Engineer: The target is an HTH luxR-type domain-containing protein from Bacillaceae: MITLTPKEQEVLQRIAEDKTNNDISEELGISKRTVEHHISSIIRKLNVDSRVGAVVIAIKIGLLHI

The starting antibody Fv, numbered sequentially along each chain (HC heavy, LC light): VH: QVQLQESGPGLVKPSETLSLTCTVSGGSVSNRDYDWGWIRQPPGKGLEWIGSIFSRGATNYNPSLKSRVTISVDTSKNQFSLKMNSMTAADTAVYYCARLNFKAKLGKSAVYIVYADYWGQGTLVTVSS VL: QSALTQPPSVSGAPGQRVAISCTGSSANLGAGSEVHWYQQLPRTAPKLLIYGSNKRPSGVPDRFSGSQSGTSASLVITGLQPEDEADYFCQSFENSRRALVFGTGTKVTVL

Folding the sequences together gives this model.
Amino acid sequence: MITLTPKEQEVLQRIAEDKTNNDISEELGISKRTVEHHISSIIRKLNVDSRVGAVVIAIKIGLLHI
Amino acid sequence: QVQLQESGPGLVKPSETLSLTCTVSGGSVSNRDYDWGWIRQPPGKGLEWIGSIFSRGATNYNPSLKSRVTISVDTSKNQFSLKMNSMTAADTAVYYCARLNFKAKLGKSAVYIVYADYWGQGTLVTVSS
Amino acid sequence: QSALTQPPSVSGAPGQRVAISCTGSSANLGAGSEVHWYQQLPRTAPKLLIYGSNKRPSGVPDRFSGSQSGTSASLVITGLQPEDEADYFCQSFENSRRALVFGTGTKVTVL
């Protein structure tokens, strides 16, 4: 079972909306470095190669809704 | 090159369950880029999507068939399968398995791009007493 | 039941141009969505002919072309050949239902 943290969920949702790391950083009130850390964690947990791949897989397995 | 082959009985009695299997060669059912689908075509009629499966995730079913359809995958045999309960004469059709390419365009409202790039040869299933 | 609308049939002489329309709604052929086309020769399985609205897989002749505008799409066959006599289906993906939606099908007859 794959479990994303609440912050990882918030980051992933914004990736699906095609937001930049700057946008995500500003909207969530966290540094860009922290955004990158969350993205790396999401990519690793979902076993994908990219942030777009993460969105696709997350939707397929029910972790993300549009 | 990916190939898909349907197998199963060609004749099913009314009220019984159809069980079909699709064997995949030249590729893996576990590939994260693809879903695996079942599509049927009544004789002389159009194409109807039945449902699809992603090997690591949920199934999606045509709402009009959902109550009686189950799709599953067996990664060890590189196969995926269709069960359809309560068959009637209206279910007589050629049944195809297919590989579904699944992509996305990201944005304010993400758009999914899904199409069948490889099809099996099809198998006729007749529902008759 | 959601379906894309196609004319039941079109015909042309060898060498002519035929066009097949595919019409949907904002739900099944909306902004950003793409249309795919399949050719089904008599007594055979469908085969991918056009994907991404206008792209041809390897081996599909360039006399087949696709386009999309709004909730409508078109498949054009130029230089019609006898072997192009087949059924043609368009298809889209409806996000809200997570469902493949096929067109009603068009029979192309070569006169």

Analyst: All structures and binding changes here are computed predictions, not measurements.

Engineer: LC R98, in CDR-L3, just brushes target I59 and K60. Is LC R98Q a help, a hindrance or neither?

Analyst: A predicted hindrance. The mutant has no reliable pose, and such light contacts don't explain why.

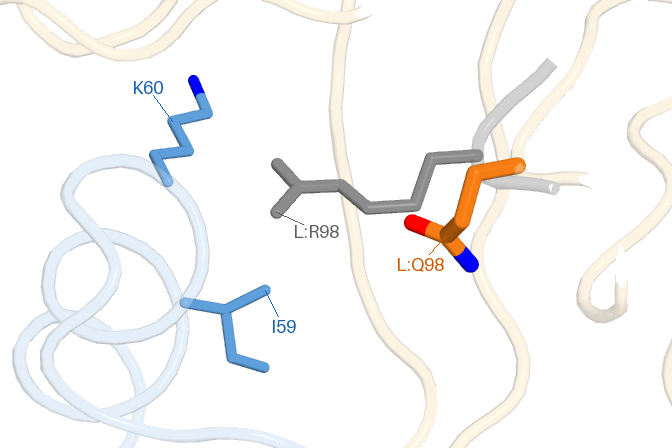
LC R98Q beside target I59 and K60, with the old side chain gray, the new one orange and target residues blue. Only one of the repeated predictions is pictured each time, with dashes for its possible hydrogen bonds; some don't hold up in repeat predictions, and the text doesn't count them.

Engineer: In CDR-H1, HC R32 salt-bridges target D49, rests against I57 and makes a backbone hydrogen bond to K60. HC D35 salt-bridges that lysine. Is HC R32L/D35N worth it?

Analyst: Probably not; predicted binding falls, and the pose becomes uncertain. Removing both charges could matter, but this mutant cannot separate the swaps.

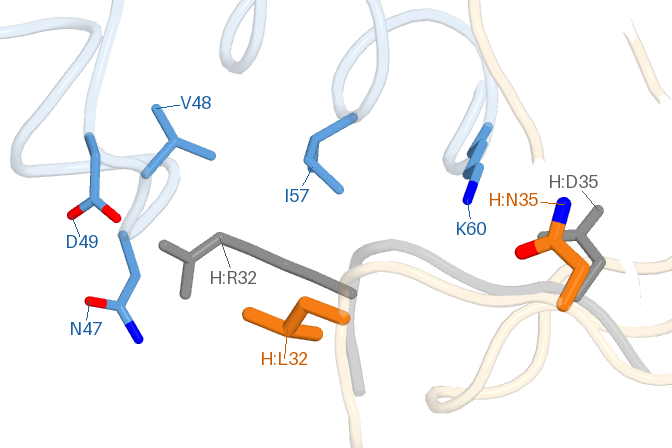
HC R32L/D35N overlaid on the baseline pose, near target D49, I57 and K60.

Engineer: Does HC R32Y alone, replacing that same arginine, compromise recognition?

Analyst: Yes, in the prediction, and no convincing pose emerges. A rigid ring may fit poorly where a flexible chain lay along target I57.

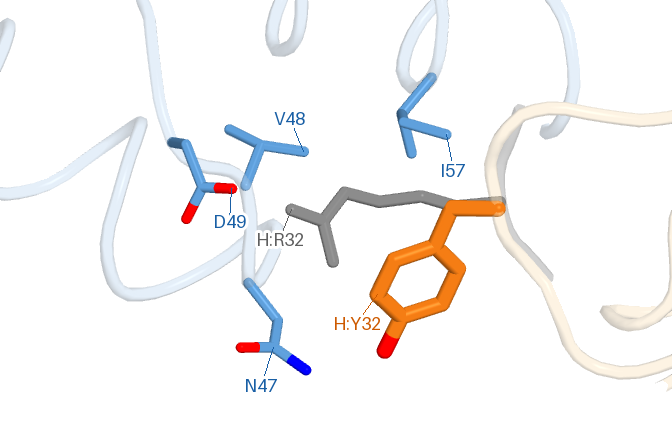
HC R32Y overlaid on the baseline pose, near target D49 and I57.

Engineer: HC F102, in CDR-H3, lies against target V56 and K60. Your verdict on HC F102W?

Analyst: Predicted binding is about the same, so the baseline stays. The larger ring also reaches target I57, and the pose shifts. HC R56, A58 and A104 gain contacts while HC R32 and L106 lose some, perhaps an even trade.

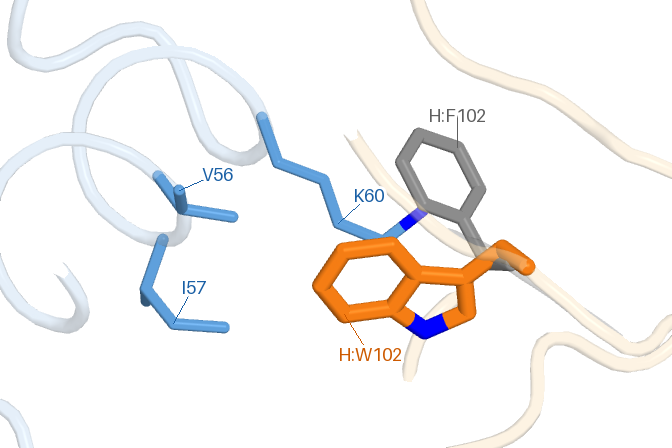
HC F102W in the new pose, with target V56, I57 and K60.

Engineer: I'm thinking about HC A104V/LC S33A. The CDR-H3 alanine grazes target V56, while the CDR-L1 serine has no steady contact. Worth it?

Analyst: Probably, yes. A gain is predicted, and this becomes the baseline. Valine nestles against target V56 and I59, while LC A33 still has no steady contact. Better hydrophobic packing is plausible, though neither swap is isolated.

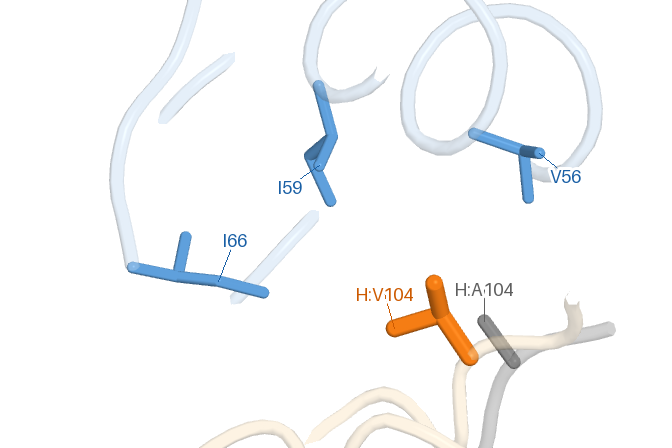
HC A104V with target V56, I59 and I66.

Engineer: HC R56, in CDR-H2, skims target I2, I57 and I61. Does HC R56E compromise recognition?

Analyst: Yes, predicted recognition suffers, with no dependable pose. A carboxylate probably sits poorly among isoleucines, which arginine's longer hydrocarbon stem can accommodate.

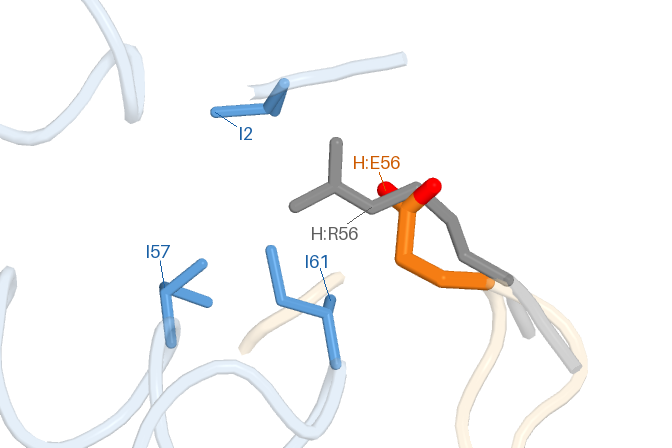
HC R56E overlaid on the baseline pose, near target I2, I57 and I61.

Engineer: HC R32 keeps its earlier contacts and now also hydrogen-bonds to the backbone of target N47. How does HC R32L alone fare?

Analyst: About even in the prediction, so we keep arginine. Leucine retains the target I57 contact and K60 backbone bond but loses N47 and D49, with small rearrangements elsewhere. That salt bridge looks dispensable. This casts suspicion on HC D35N in the earlier pair, although the baseline has since changed.

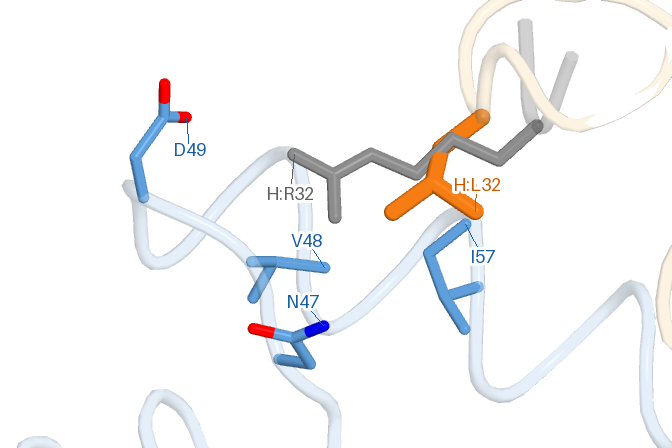
HC R32L with target N47, D49 and I57.

Engineer: In CDR-H3, HC F102 now touches target V56, I59 and K60, and HC L106 touches A16, D18, V52 and V55. Is HC F102M/L106Y worthwhile?

Analyst: No; predicted binding falls sharply, and the pose is unreliable. Methionine gives up a flat packing face and tyrosine may crowd leucine's site. Either could be responsible.

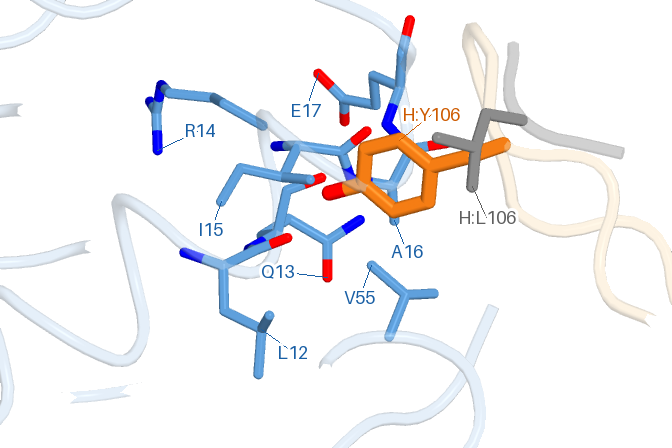
HC L106Y overlaid on the baseline pose, near target I15, A16, E17 and V55.

Engineer: HC F54, in CDR-H2, leans on target K60 and I61. Does replacing it and that same leucine, HC F54M/L106F, compromise recognition?

Analyst: Yes, severely in the prediction, again without a trustworthy pose. Both pairs put a ring at HC 106, suggesting limited room, but both also remove a phenylalanine elsewhere.

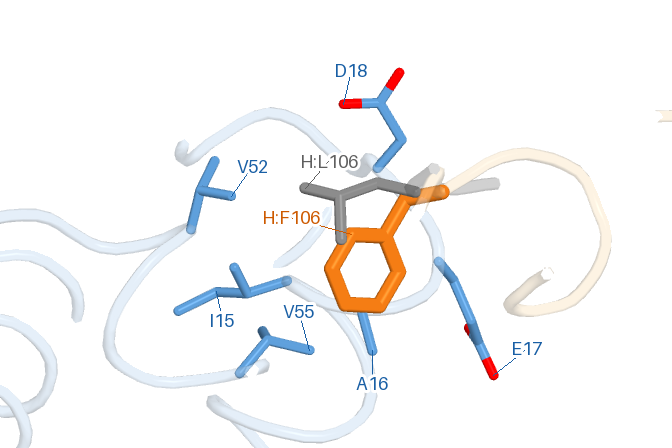
HC L106F overlaid on the baseline pose, near target A16, D18, V52 and V55.

Engineer: HC Y112, in CDR-H3, presses against target I59 and I66. Would HC Y112A help or hinder?

Analyst: A large predicted help, making a new baseline. Alanine only grazes target I66, but HC F54 gains contact with I57, and HC R56 and LC R98 hydrogen-bond to the backbones of target L46 and I59, respectively. The tyrosine may have kept the other loops from seating closely.

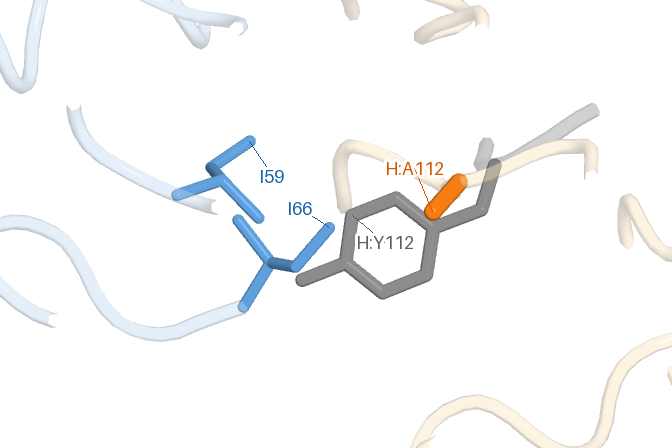
HC Y112A with target I59 and I66.

Engineer: HC G107, in CDR-H3, shares a backbone-to-backbone hydrogen bond with target A16. Is HC G107K worth having?

Analyst: Probably not; binding is predicted to fall. Lysine only skims target D18, and the A16 bond passes to HC A110. HC V104 loses target I59, and HC L106 loses V55. Glycine probably permits a loop shape that lysine disturbs.

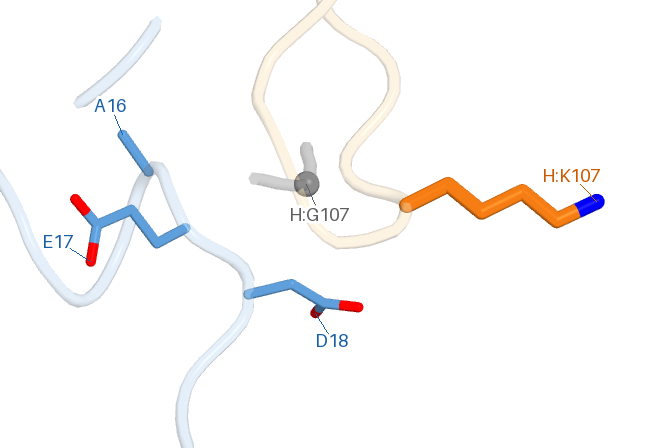
HC G107K with target A16, E17 and D18.

Engineer: HC D33, in CDR-H1, lightly touches target K60, and HC V104 sits against V56 and I59. Does HC D33G/V104L compromise recognition?

Analyst: Yes, the predicted loss is large. Glycine still grazes target K60 and leucine adds V55, but HC F102 loses I59 and HC L106 loses V55. Leucine may displace its neighbors, or glycine may loosen CDR-H1.

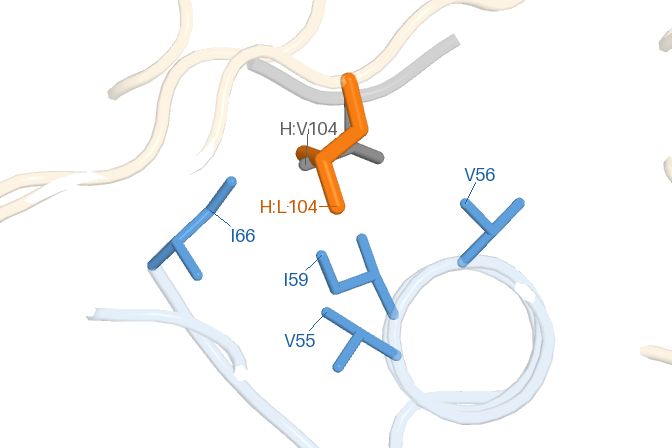
HC V104L with target V55, V56, I59 and I66.

Engineer: HC R56 now bonds to the backbone of target L46. What's your verdict on HC R56L?

Analyst: A predicted help, and it joins the baseline. Leucine settles against target I61, while HC R32 takes over the L46 bond and gives up its D49 salt bridge. Taken with the glutamate result, this suggests a site that prefers hydrophobic contact.

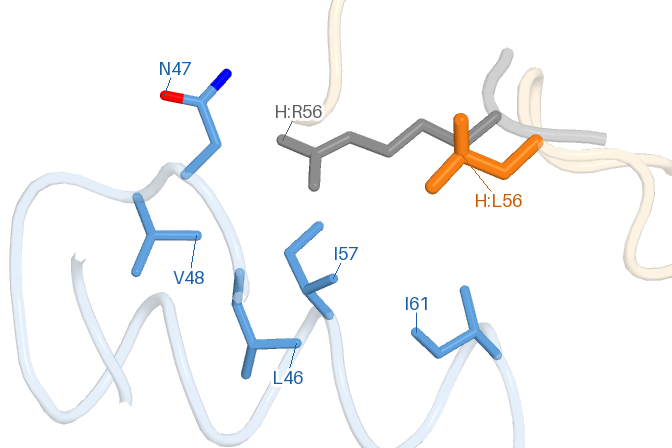
HC R56L with target L46, I57 and I61.

Engineer: Back to HC V104, against target V56 and I59. Worth making HC V104I?

Analyst: Probably not; weaker binding is expected. Isoleucine keeps both contacts and adds target V55, so contacts alone don't explain it. The space may be too snug for another carbon.

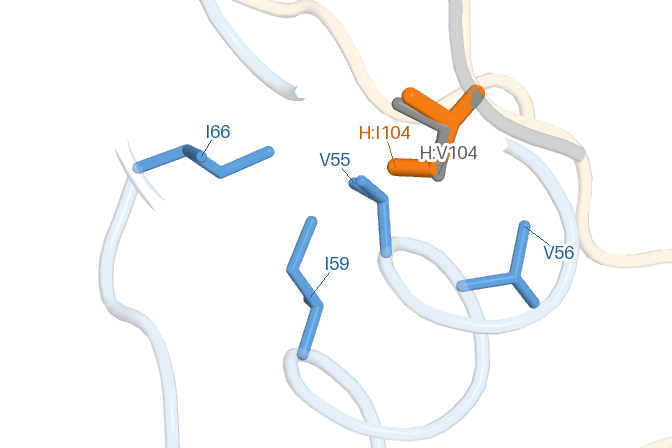
HC V104I with target V55, V56, I59 and I66.

Engineer: With HC D33 brushing target K60 and that valine in place, does HC D33E/V104T compromise recognition?

Analyst: Yes, predicted recognition drops steeply. Glutamate still only brushes target K60, while threonine keeps I59 but loses V56. A hydroxyl may suit this greasy patch poorly, though the glutamate could contribute.

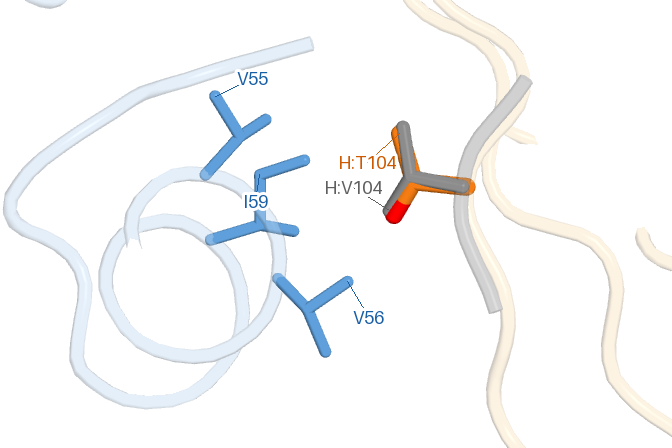
HC V104T with target V55, V56 and I59.

Engineer: Which design comes out best?

Analyst: The one carrying HC R56L/A104V/Y112A and LC S33A, with a confident modelled interface and far better predicted binding than the start: VH: QVQLQESGPGLVKPSETLSLTCTVSGGSVSNRDYDWGWIRQPPGKGLEWIGSIFSLGATNYNPSLKSRVTISVDTSKNQFSLKMNSMTAADTAVYYCARLNFKVKLGKSAVAIVYADYWGQGTLVTVSS VL: QSALTQPPSVSGAPGQRVAISCTGSSANLGAGAEVHWYQQLPRTAPKLLIYGSNKRPSGVPDRFSGSQSGTSASLVITGLQPEDEADYFCQSFENSRRALVFGTGTKVTVL

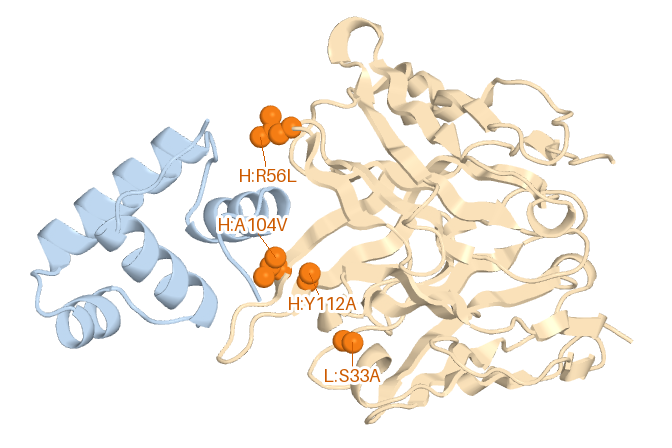
The final complex, target pale blue and binder pale orange, with side chains that differ from the start as orange spheres.

Engineer: What does this target want from a binder?

Analyst: The predictions favor well-fitted hydrophobic side chains on its helical patch of V55, V56, I57, I59 and I61. That means leucine at HC 56, valine at HC 104 and a small residue at HC 112. They also support keeping HC F54, F102 and L106, though methionines at the first two and rings at the third appear only in paired swaps.

Around that patch, the favored design has HC G107 and LC R98 bonding to the backbones of target A16 and I59, and HC D35 pairing with target K60. HC 32 accepts arginine or leucine against target I57.

The predictions disfavor glutamine at LC 98, tyrosine at HC 32 or 112, glutamate at HC 56, lysine at HC 107 and, less certainly, anything larger or more polar than valine at HC 104. An added contact need not improve predicted binding, and trimming a side chain may let the rest of the interface fit better.